# Mutating a helical minibinder against Type IV secretion protein Rhs

The starting design is an 80-residue minibinder with three helices, and it lays the first across strands and loops of its target, Type IV secretion protein Rhs.

Target sequence: MKTKIFIIIILSLCGLSLPAQDKPSKSNLTVKEWNIDAGSNQKVLDHLTIYNESGKKIEEAEYDRKGQKWRKKFEYSPDGKLQRVLTYDSSNRLDNIRKFEFNELGRKKTEYVYDSKGKLKRCKVYEYSYAASGD

Starting binder sequence: QRRRRGGLSPEDEQDEEVERALQRLRMAMQIVMQLVQQGAIGIIMAIIIIAQFYQQYPMIRKLTAKILKILMEKLEKELQ

Folding the sequences together gives this model.
Amino acid sequence: MKTKIFIIIILSLCGLSLPAQDKPSKSNLTVKEWNIDAGSNQKVLDHLTIYNESGKKIEEAEYDRKGQKWRKKFEYSPDGKLQRVLTYDSSNRLDNIRKFEFNELGRKKTEYVYDSKGKLKRCKVYEYSYAASGD
Amino acid sequence: QRRRRGGLSPEDEQDEEVERALQRLRMAMQIVMQLVQQGAIGIIMAIIIIAQFYQQYPMIRKLTAKILKILMEKLEKELQ
Repeated sequence: MKTKIFIIIILSLCGLSLPAQDKPSKSNLTVKEWNIDAGSNQKVLDHLTIYNESGKKIEEAEYDRKGQKWRKKFEYSPDGKLQRVLTYDSSNRLDNIRKFEFNELGRKKTEYVYDSKGKLKRCKVYEYSYAASGD
Repeated sequence: QRRRRGGLSPEDEQDEEVERALQRLRMAMQIVMQLVQQGAIGIIMAIIIIAQFYQQYPMIRKLTAKILKILMEKLEKELQ
């Protein structure tokens, strides 16, 4: 009880001593990259990137002359960790979903890959170790 | 050869952000370990340092919360 109350007081004092933060420079930014033919001035969309209010990328797509090549949407947990990546094909149909789990240090622990019907196709497990120092 | 556009992917950005935070915390822990040897005042200074990491790096909060708990317990014992 006392320890939690003291921690809350310390964190509150640290938060109160910090000024209000400005929004990130990428807050609510949309970036469109156009290829323009120098001879004809024809304008063709090449790439799209969308950022949320926190300045984190939430959507990205690449195009060619035939239209969309792929699209990705990025979902974050309330604490700002990347939770899911949804990948869409050239017909804008869901192709796969990648979900992430994190360990106690905040590093990626597990990645799950699901197909468009929600079937788990594979997972990746991350193992971290340090090599012996040459010192 | 891969095209490089729009900067790092969100996965890579988060990976780099976590590794940077952990590296900075590791360097700070060298100072924190010295400070906790200096009695209650040193432990208080260590708590302030780690609290700043807790606030600034949400991606490693489970780790910094554990460190804060340990430091608070050390302070309680020191003040007895």

Along binder helix 1, P10, E11 and Q14 cover a patch that includes target F74, L82, F100 and F102, while V18 and L22 rest on the target loop from L105 to R107. Binder E11, D15 and E19 form salt bridges with target R98, K108 and R107, respectively. From helix 3, L63 and K66 reach target L105 and E104.

All structures and outcomes here are computed, so each verdict reflects a predicted interface and not a laboratory measurement. Mutations are always in the binder, and each mutant is built on and compared with the current lead, initially the starting design.

## 1. E17->Y/L22->Y/A51->W

Binder L22 rests on target L105 and R107, whereas E17 only grazes target K56, and A51 target L11 and C14. The mutant is disfavored by the calculation and is dropped. No reliable pose emerges. The larger aromatic side chains may crowd the interface, but their effects cannot be separated.

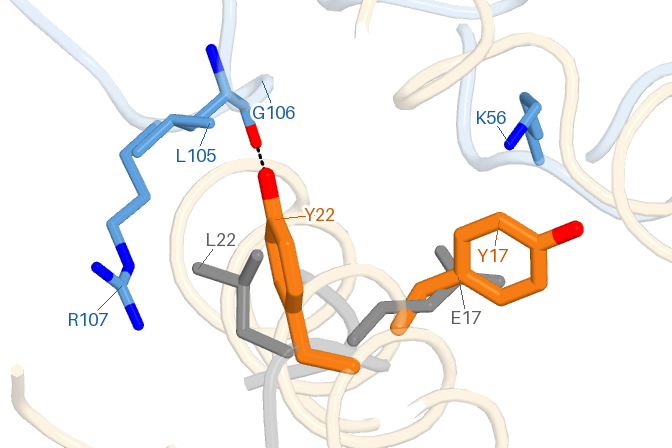
L22->Y and E17->Y, with old side chains gray, new ones orange, and target K56, L105, G106 and R107 blue. Here and below, any dashes link polar atoms that lie close in one sampled model; the text follows the consensus of the predictions, so the two can differ.

## 2. R5->E/I60->V

Binder R5 pairs with target D46 and lies against H47, while I60 brushes target L105. The modelled interface fares about the same, so the current lead stays. E5 makes no lasting contact, and V60 still brushes L105. Binder R4 takes over the contacts with D46 and H47, which probably cushions the charge reversal.

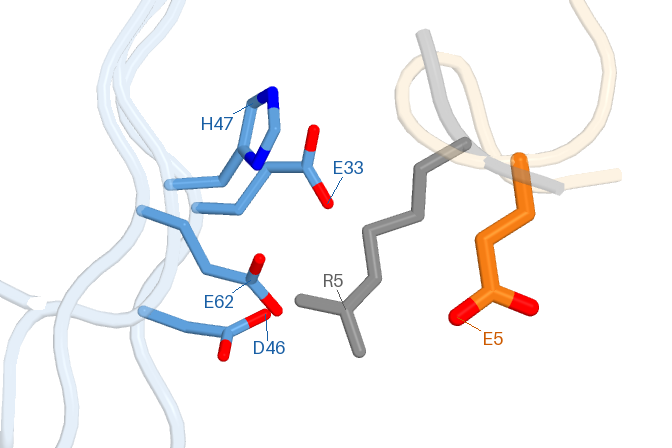
R5->E with target E33, D46, H47 and E62.

## 3. L8->K/E19->R/R26->F

The backbone of L8 hydrogen-bonds to target K57. E19 pairs with target R107, and R26 brings a like charge near that arginine. The calculation is essentially indifferent, and the mutations are not kept. K8 only grazes K57, and R19 and F26 make no steady contact. Binder D15 switches to R107 while D12 picks up target K108, so neighboring acids appear to compensate.

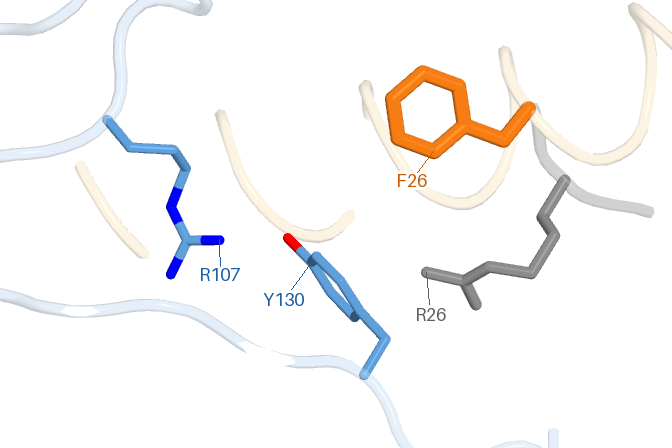
R26->F with target R107 and Y130.

## 4. P10->N/E11->M/E19->K/Y54->L

P10 sits against target K57 and F74. E11 touches target L82 and F100 and pairs with R98, E19 pairs with target R107, and Y54 has no regular partner. The modelled interface deteriorates, and the mutant is set aside without a dependable pose. Removing two acids that face basic target residues is a plausible cause, as is losing the proline's packing.

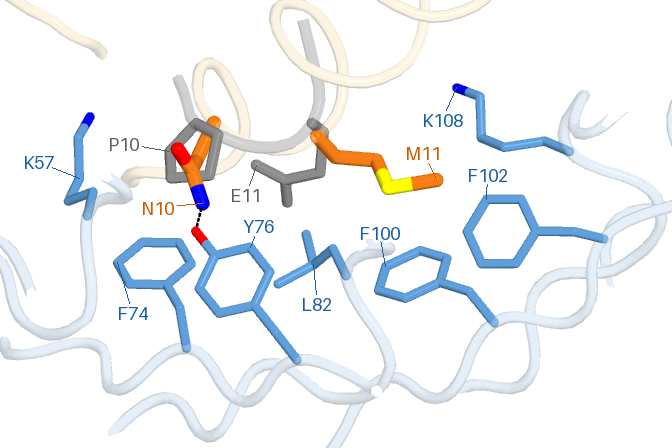
E11->M and P10->N with target residues including K57, F74, L82 and F100.

## 5. Q1->L/Q14->Y/K62->E

Q14 lies against target K81, L82 and F102 and hydrogen-bonds to the L82 backbone. K62 grazes target E104, and Q1 has no stable contact. This combination is computed to be favorable and becomes the current lead.

Y14 packs against K81 and F102 and hydrogen-bonds to the backbone of target G106. E62 touches E104 despite their like charges, and L1 remains free. Elsewhere, binder R5 gains a hydrogen bond to target H47, and binder M59 bonds backbone to backbone with target D79. A ring with a polar tip plausibly suits this partly hydrophobic site, although the tyrosine is not tested alone.

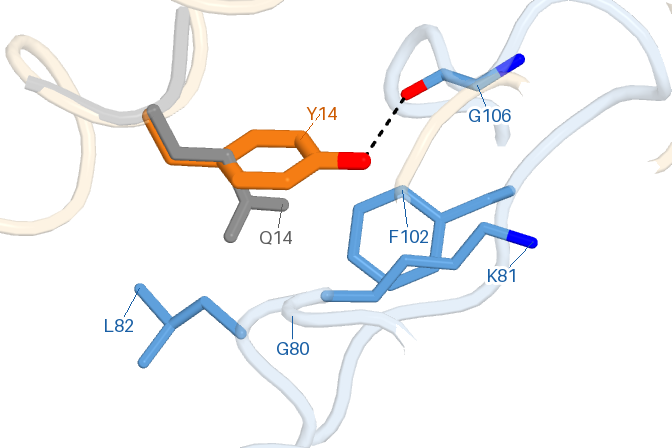
Q14->Y with target G80, K81, L82, F102 and G106.

## 6. Y14->Q/Q55->K

Y14 engages target K81, F102 and G106, and Q55, in helix 2, leans on target L18. The calculation disfavors the pair, which is discarded. Q14 resumes its original contacts, while K55 only skims target G15 and Q21. The hydrogen bonds just gained by binder R5 and M59 disappear. Either mutation could account for the setback.

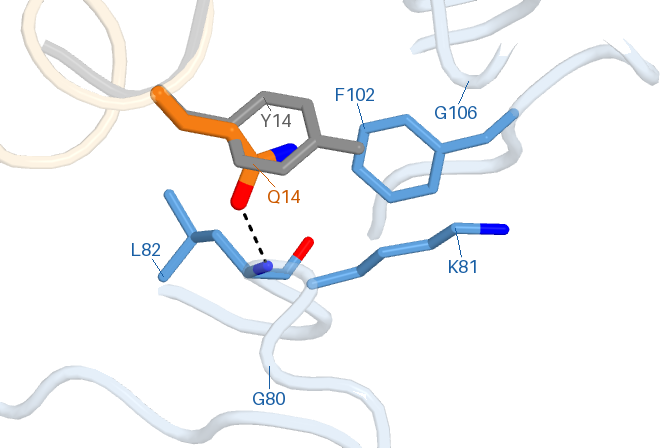
Y14->Q with target G80, K81, L82, F102 and G106.

## 7. Y14->Q/E62->L/K69->E

The same reversion now accompanies changes in helix 3, where E62 touches target E104 and K69 has no steady partner. The result is computed to be unfavorable, so the current lead stands. Q14 again trades the G106 bond for one to L82, L62 grazes E104, and E69 grazes target T3. The binder's R5 and M59 hydrogen bonds vanish once more. This shared pattern suggests, without proving, that Y14 matters.

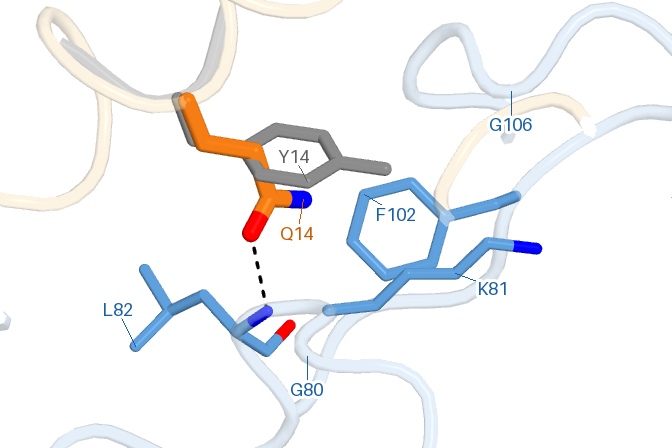
Y14->Q among target residues including K81, L82, F102 and G106.

## 8. G7->E/I31->T

Neither G7, in the opening loop, nor I31, in helix 1, contacts the target consistently. The modelled interface improves, and both mutations enter the current lead. E7 forms a salt bridge with target K57 and a hydrogen bond with target Y51, while T31 stays unengaged. Binder D15 gains packing against target K108, and R5 loses its bridge to target D46. The glutamate is the likelier contributor, since it can tether the loop where glycine offers no side chain.

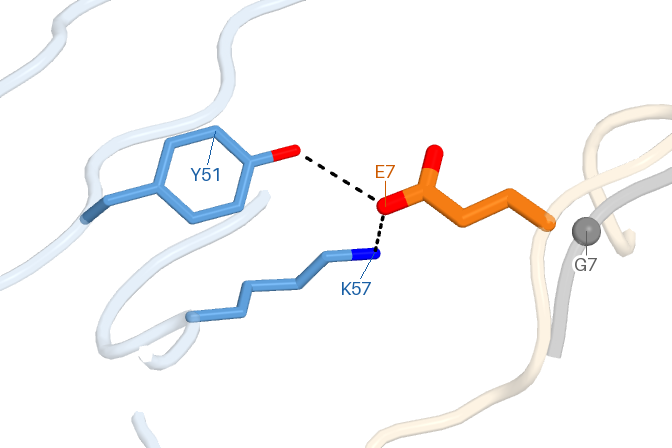
G7->E with target Y51 and K57.

## 9. R24->E/Q56->I

R24 in helix 1 and Q56 in helix 2 both lack steady target contacts. This mutant is disfavored by the calculation and is not retained. E24 stays free, and I56 brushes target Q21. Binder E13 replaces E7 as the partner of target K57, Y14 gains packing on target L82, and I48 loses it on target C14. The cost may therefore be indirect.

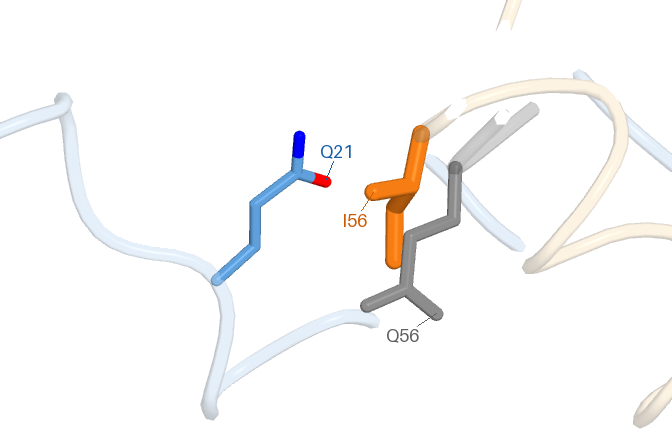
Q56->I with target Q21.

## 10. R61->V

R61, in helix 3, has no persistent contact with the target. The modelled interface deteriorates sharply, and the current lead keeps its arginine. The mutant cannot be placed with confidence, so contacts do not explain the loss. An effect on local conformation or charge balance in this particular sequence is possible.

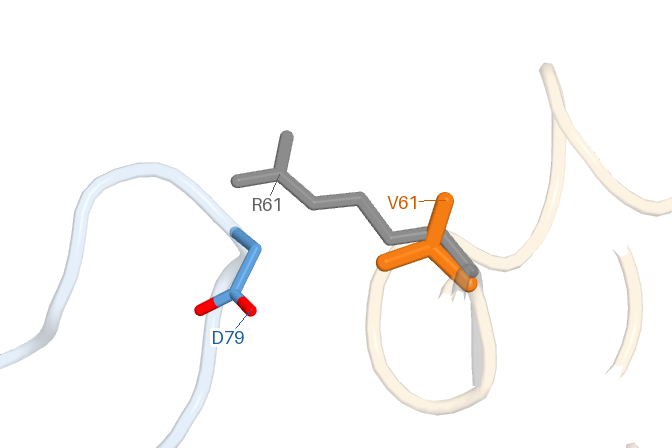
R61->V with target D79.

## 11. I60->L/R61->V/K66->Y

In the current lead, I60 lightly touches target L105, K66 lightly touches target E104, and R61 is unengaged. The trio is computed to be unfavorable and is dropped. L60 grazes L105, V61 grazes target D79, and Y66 finds no steady partner. The loss is smaller than with R61->V alone, suggesting that the valine's effect depends on its surroundings.

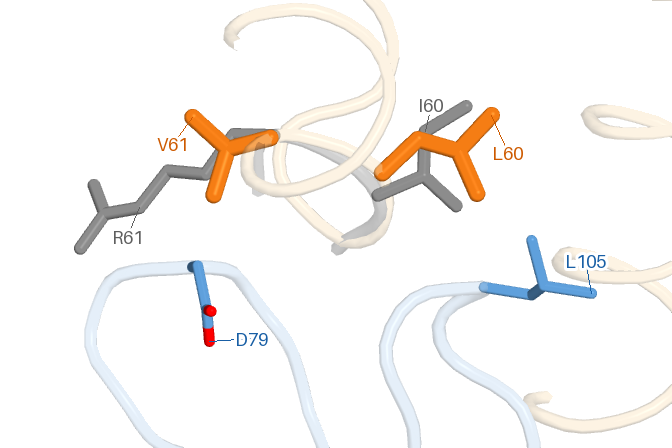
I60->L and R61->V with target D79 and L105.

## 12. L79->I

Binder L79, near the end of helix 3, has marginal contact with target T3 and F6. The change is computed to be roughly neutral and is not adopted. I79 skims only T3, and binder Q55 loses its packing on target L18. These contacts seem to contribute little.

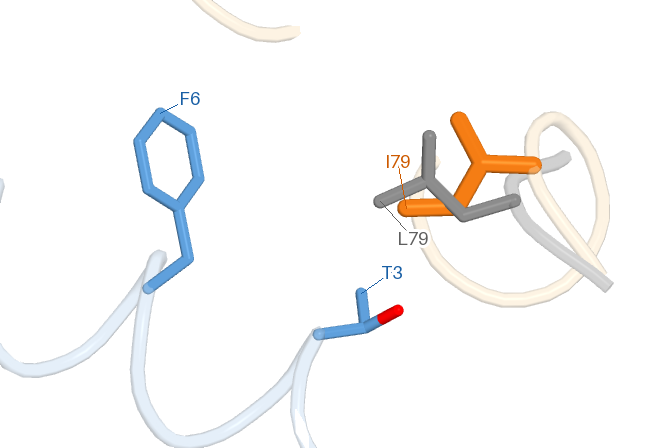
L79->I with target T3 and F6.

## 13. L1->Y/Y14->D/R26->K

L1 is free, while Y14 lies against target K81 and F102 and bonds to G106. R26, near target R107, hydrogen-bonds to target Y130. The calculation strongly disfavors this mutant, which is discarded with no trustworthy pose. A short, charged aspartate would poorly replace the ring against F102, a reading consistent with the glutamine reversions, though the other mutations may contribute.

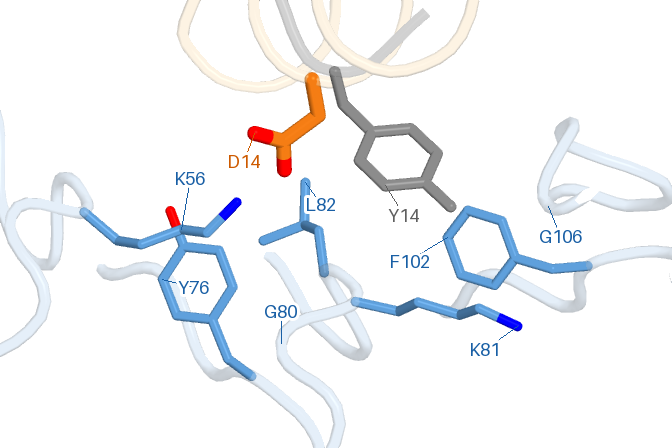
Y14->D with target residues including K81, L82, F102 and G106.

## 14. D12->E

D12 lies in helix 1 without a stable target partner. Lengthening it by one methylene is favored by the calculation, and E12 joins the current lead. It too lacks a steady contact. Binder E11 gains packing on target F100, D15 loses packing on target K108, and E7 approaches the like charge of target E60. These shifts give no clear explanation, but glutamate's greater helix propensity may help.

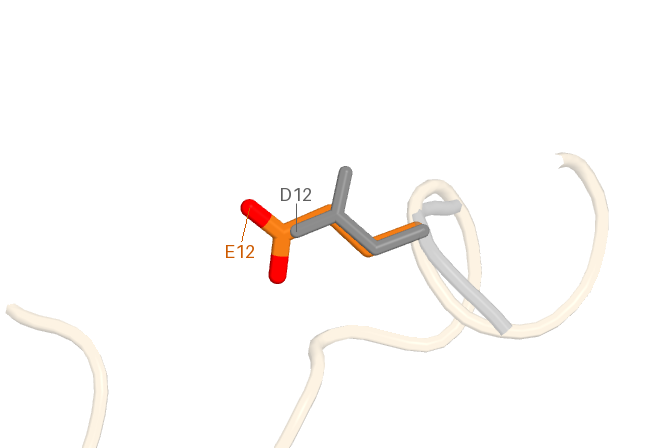
D12->E, with no target residue near enough to draw.

## 15. Q56->I

Q56, still without a lasting target contact, is now mutated alone. The modelled interface is about as good as before, and the current lead is unchanged. I56 is also unengaged, and binder Q52 loses its packing on target L18. This points toward R24->E, or the combination, as the problem in mutant 9, although the background now includes E12.

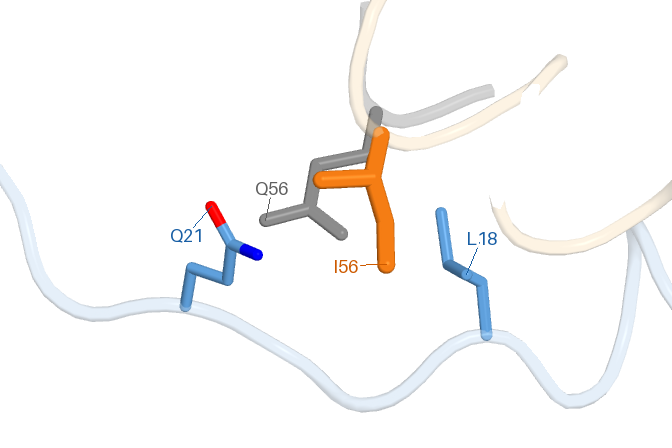
Q56->I with target L18 and Q21.

## 16. Y57->H/K69->A

Neither Y57, in the loop after helix 2, nor K69, in helix 3, holds a target contact. The pair is computed to be unfavorable and is left behind. The new residues are likewise unengaged, but binder E62 comes close to target E104. Repulsion is at best a tentative explanation, since mutant 5 tolerates the same proximity.

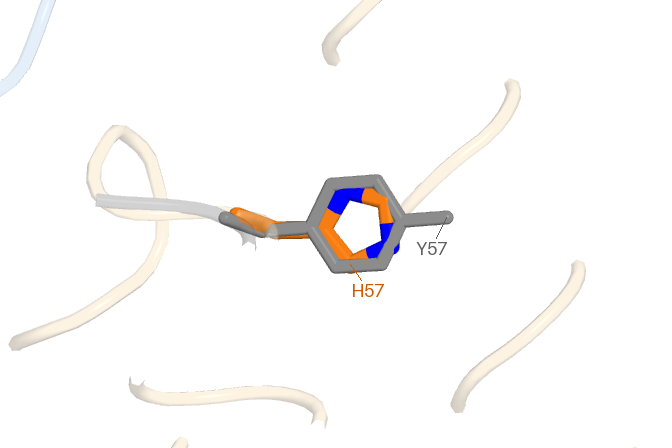
Y57->H, with no target residue within drawing range.

## 17. Q30->P/A51->I/Y57->H/R61->V

Q30 in helix 1, A51 in helix 2, Y57 in the following loop and R61 in helix 3 all lack steady target contacts. The modelled interface improves, making this mutant the current lead.

Of the new residues, only V61 engages the target, packing against D79. Binder Y14 adds packing on target L82, and the M59 backbone bonds to target K81. Meanwhile, binder E11 loses target F100, and binder E62 nears the like charge of D79. Both R61->V and Y57->H appear earlier in disfavored mutants, so the new sequence context may seat this region differently. No single mutation can take the credit.

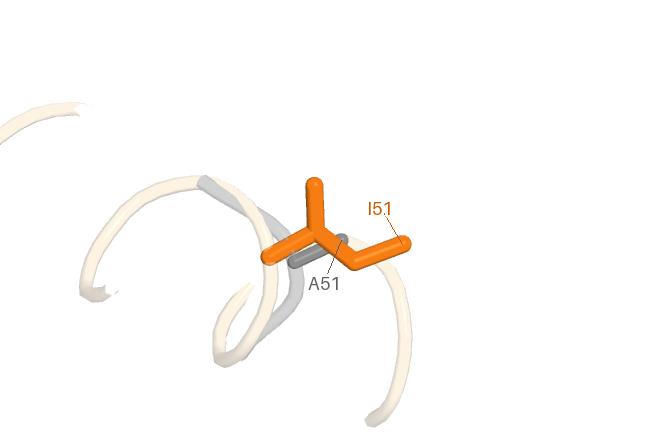
A51->I, with the old binder laid onto the new pose and no target residue near enough to draw.

## The resulting design

Mutant 17 is the best design overall. The calculation favors it by a wide margin over the start, and its interface is predicted with confidence. It carries Q1->L/G7->E/D12->E/Q14->Y/Q30->P/I31->T/A51->I/Y57->H/R61->V/K62->E.

Final binder sequence: LRRRRGELSPEEEYDEEVERALQRLRMAMPTVMQLVQQGAIGIIMAIIIIIQFYQQHPMIVELTAKILKILMEKLEKELQ

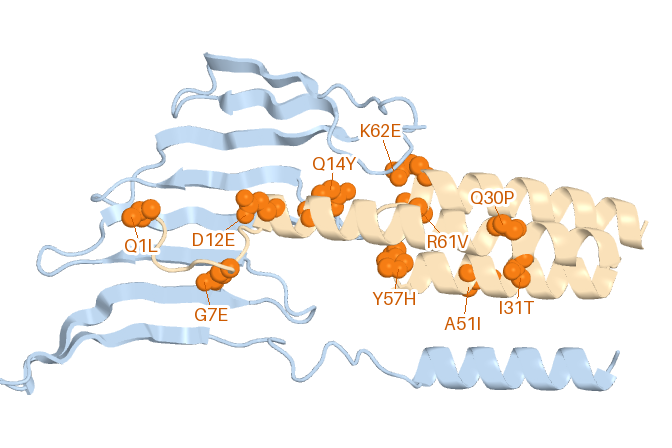
The final complex, with the target pale blue, the binder pale orange, and side chains that differ from the start as orange spheres.

## What this target wants from a binder

The predictions favor an acidic face along helix 1 and the preceding loop. Binder E7, E11, D15, E17 and E19 meet target K57, R98, K108, K56 and R107, respectively. Glutamate is also preferred to aspartate at binder position 12, even without a steady contact.

Among these charges, the favored designs place side chains that pack closely: P10 against target F74, V18 and L22 along the target loop from L105 to R107, and Y14 against target K81, L82 and F102, with a hydrogen bond to the G106 backbone. In an adjoining patch, the binder's M59 backbone bonds to target D79 and K81, nonpolar P58 and V61 rest on D79, and L63 covers target L105. Binder E62 and K66 pair with target K81 and E104.

The predictions argue against combinations that put glutamine or aspartate at binder position 14, add aromatic bulk at 17, 22 and 51, or remove P10, E11 and E19 together. Charge reversals appear tolerable where a neighbor can inherit the salt bridge. Valine at 61 is favored only in the final combination and is strongly disfavored alone, so even a position without a target contact should not be assumed free to change.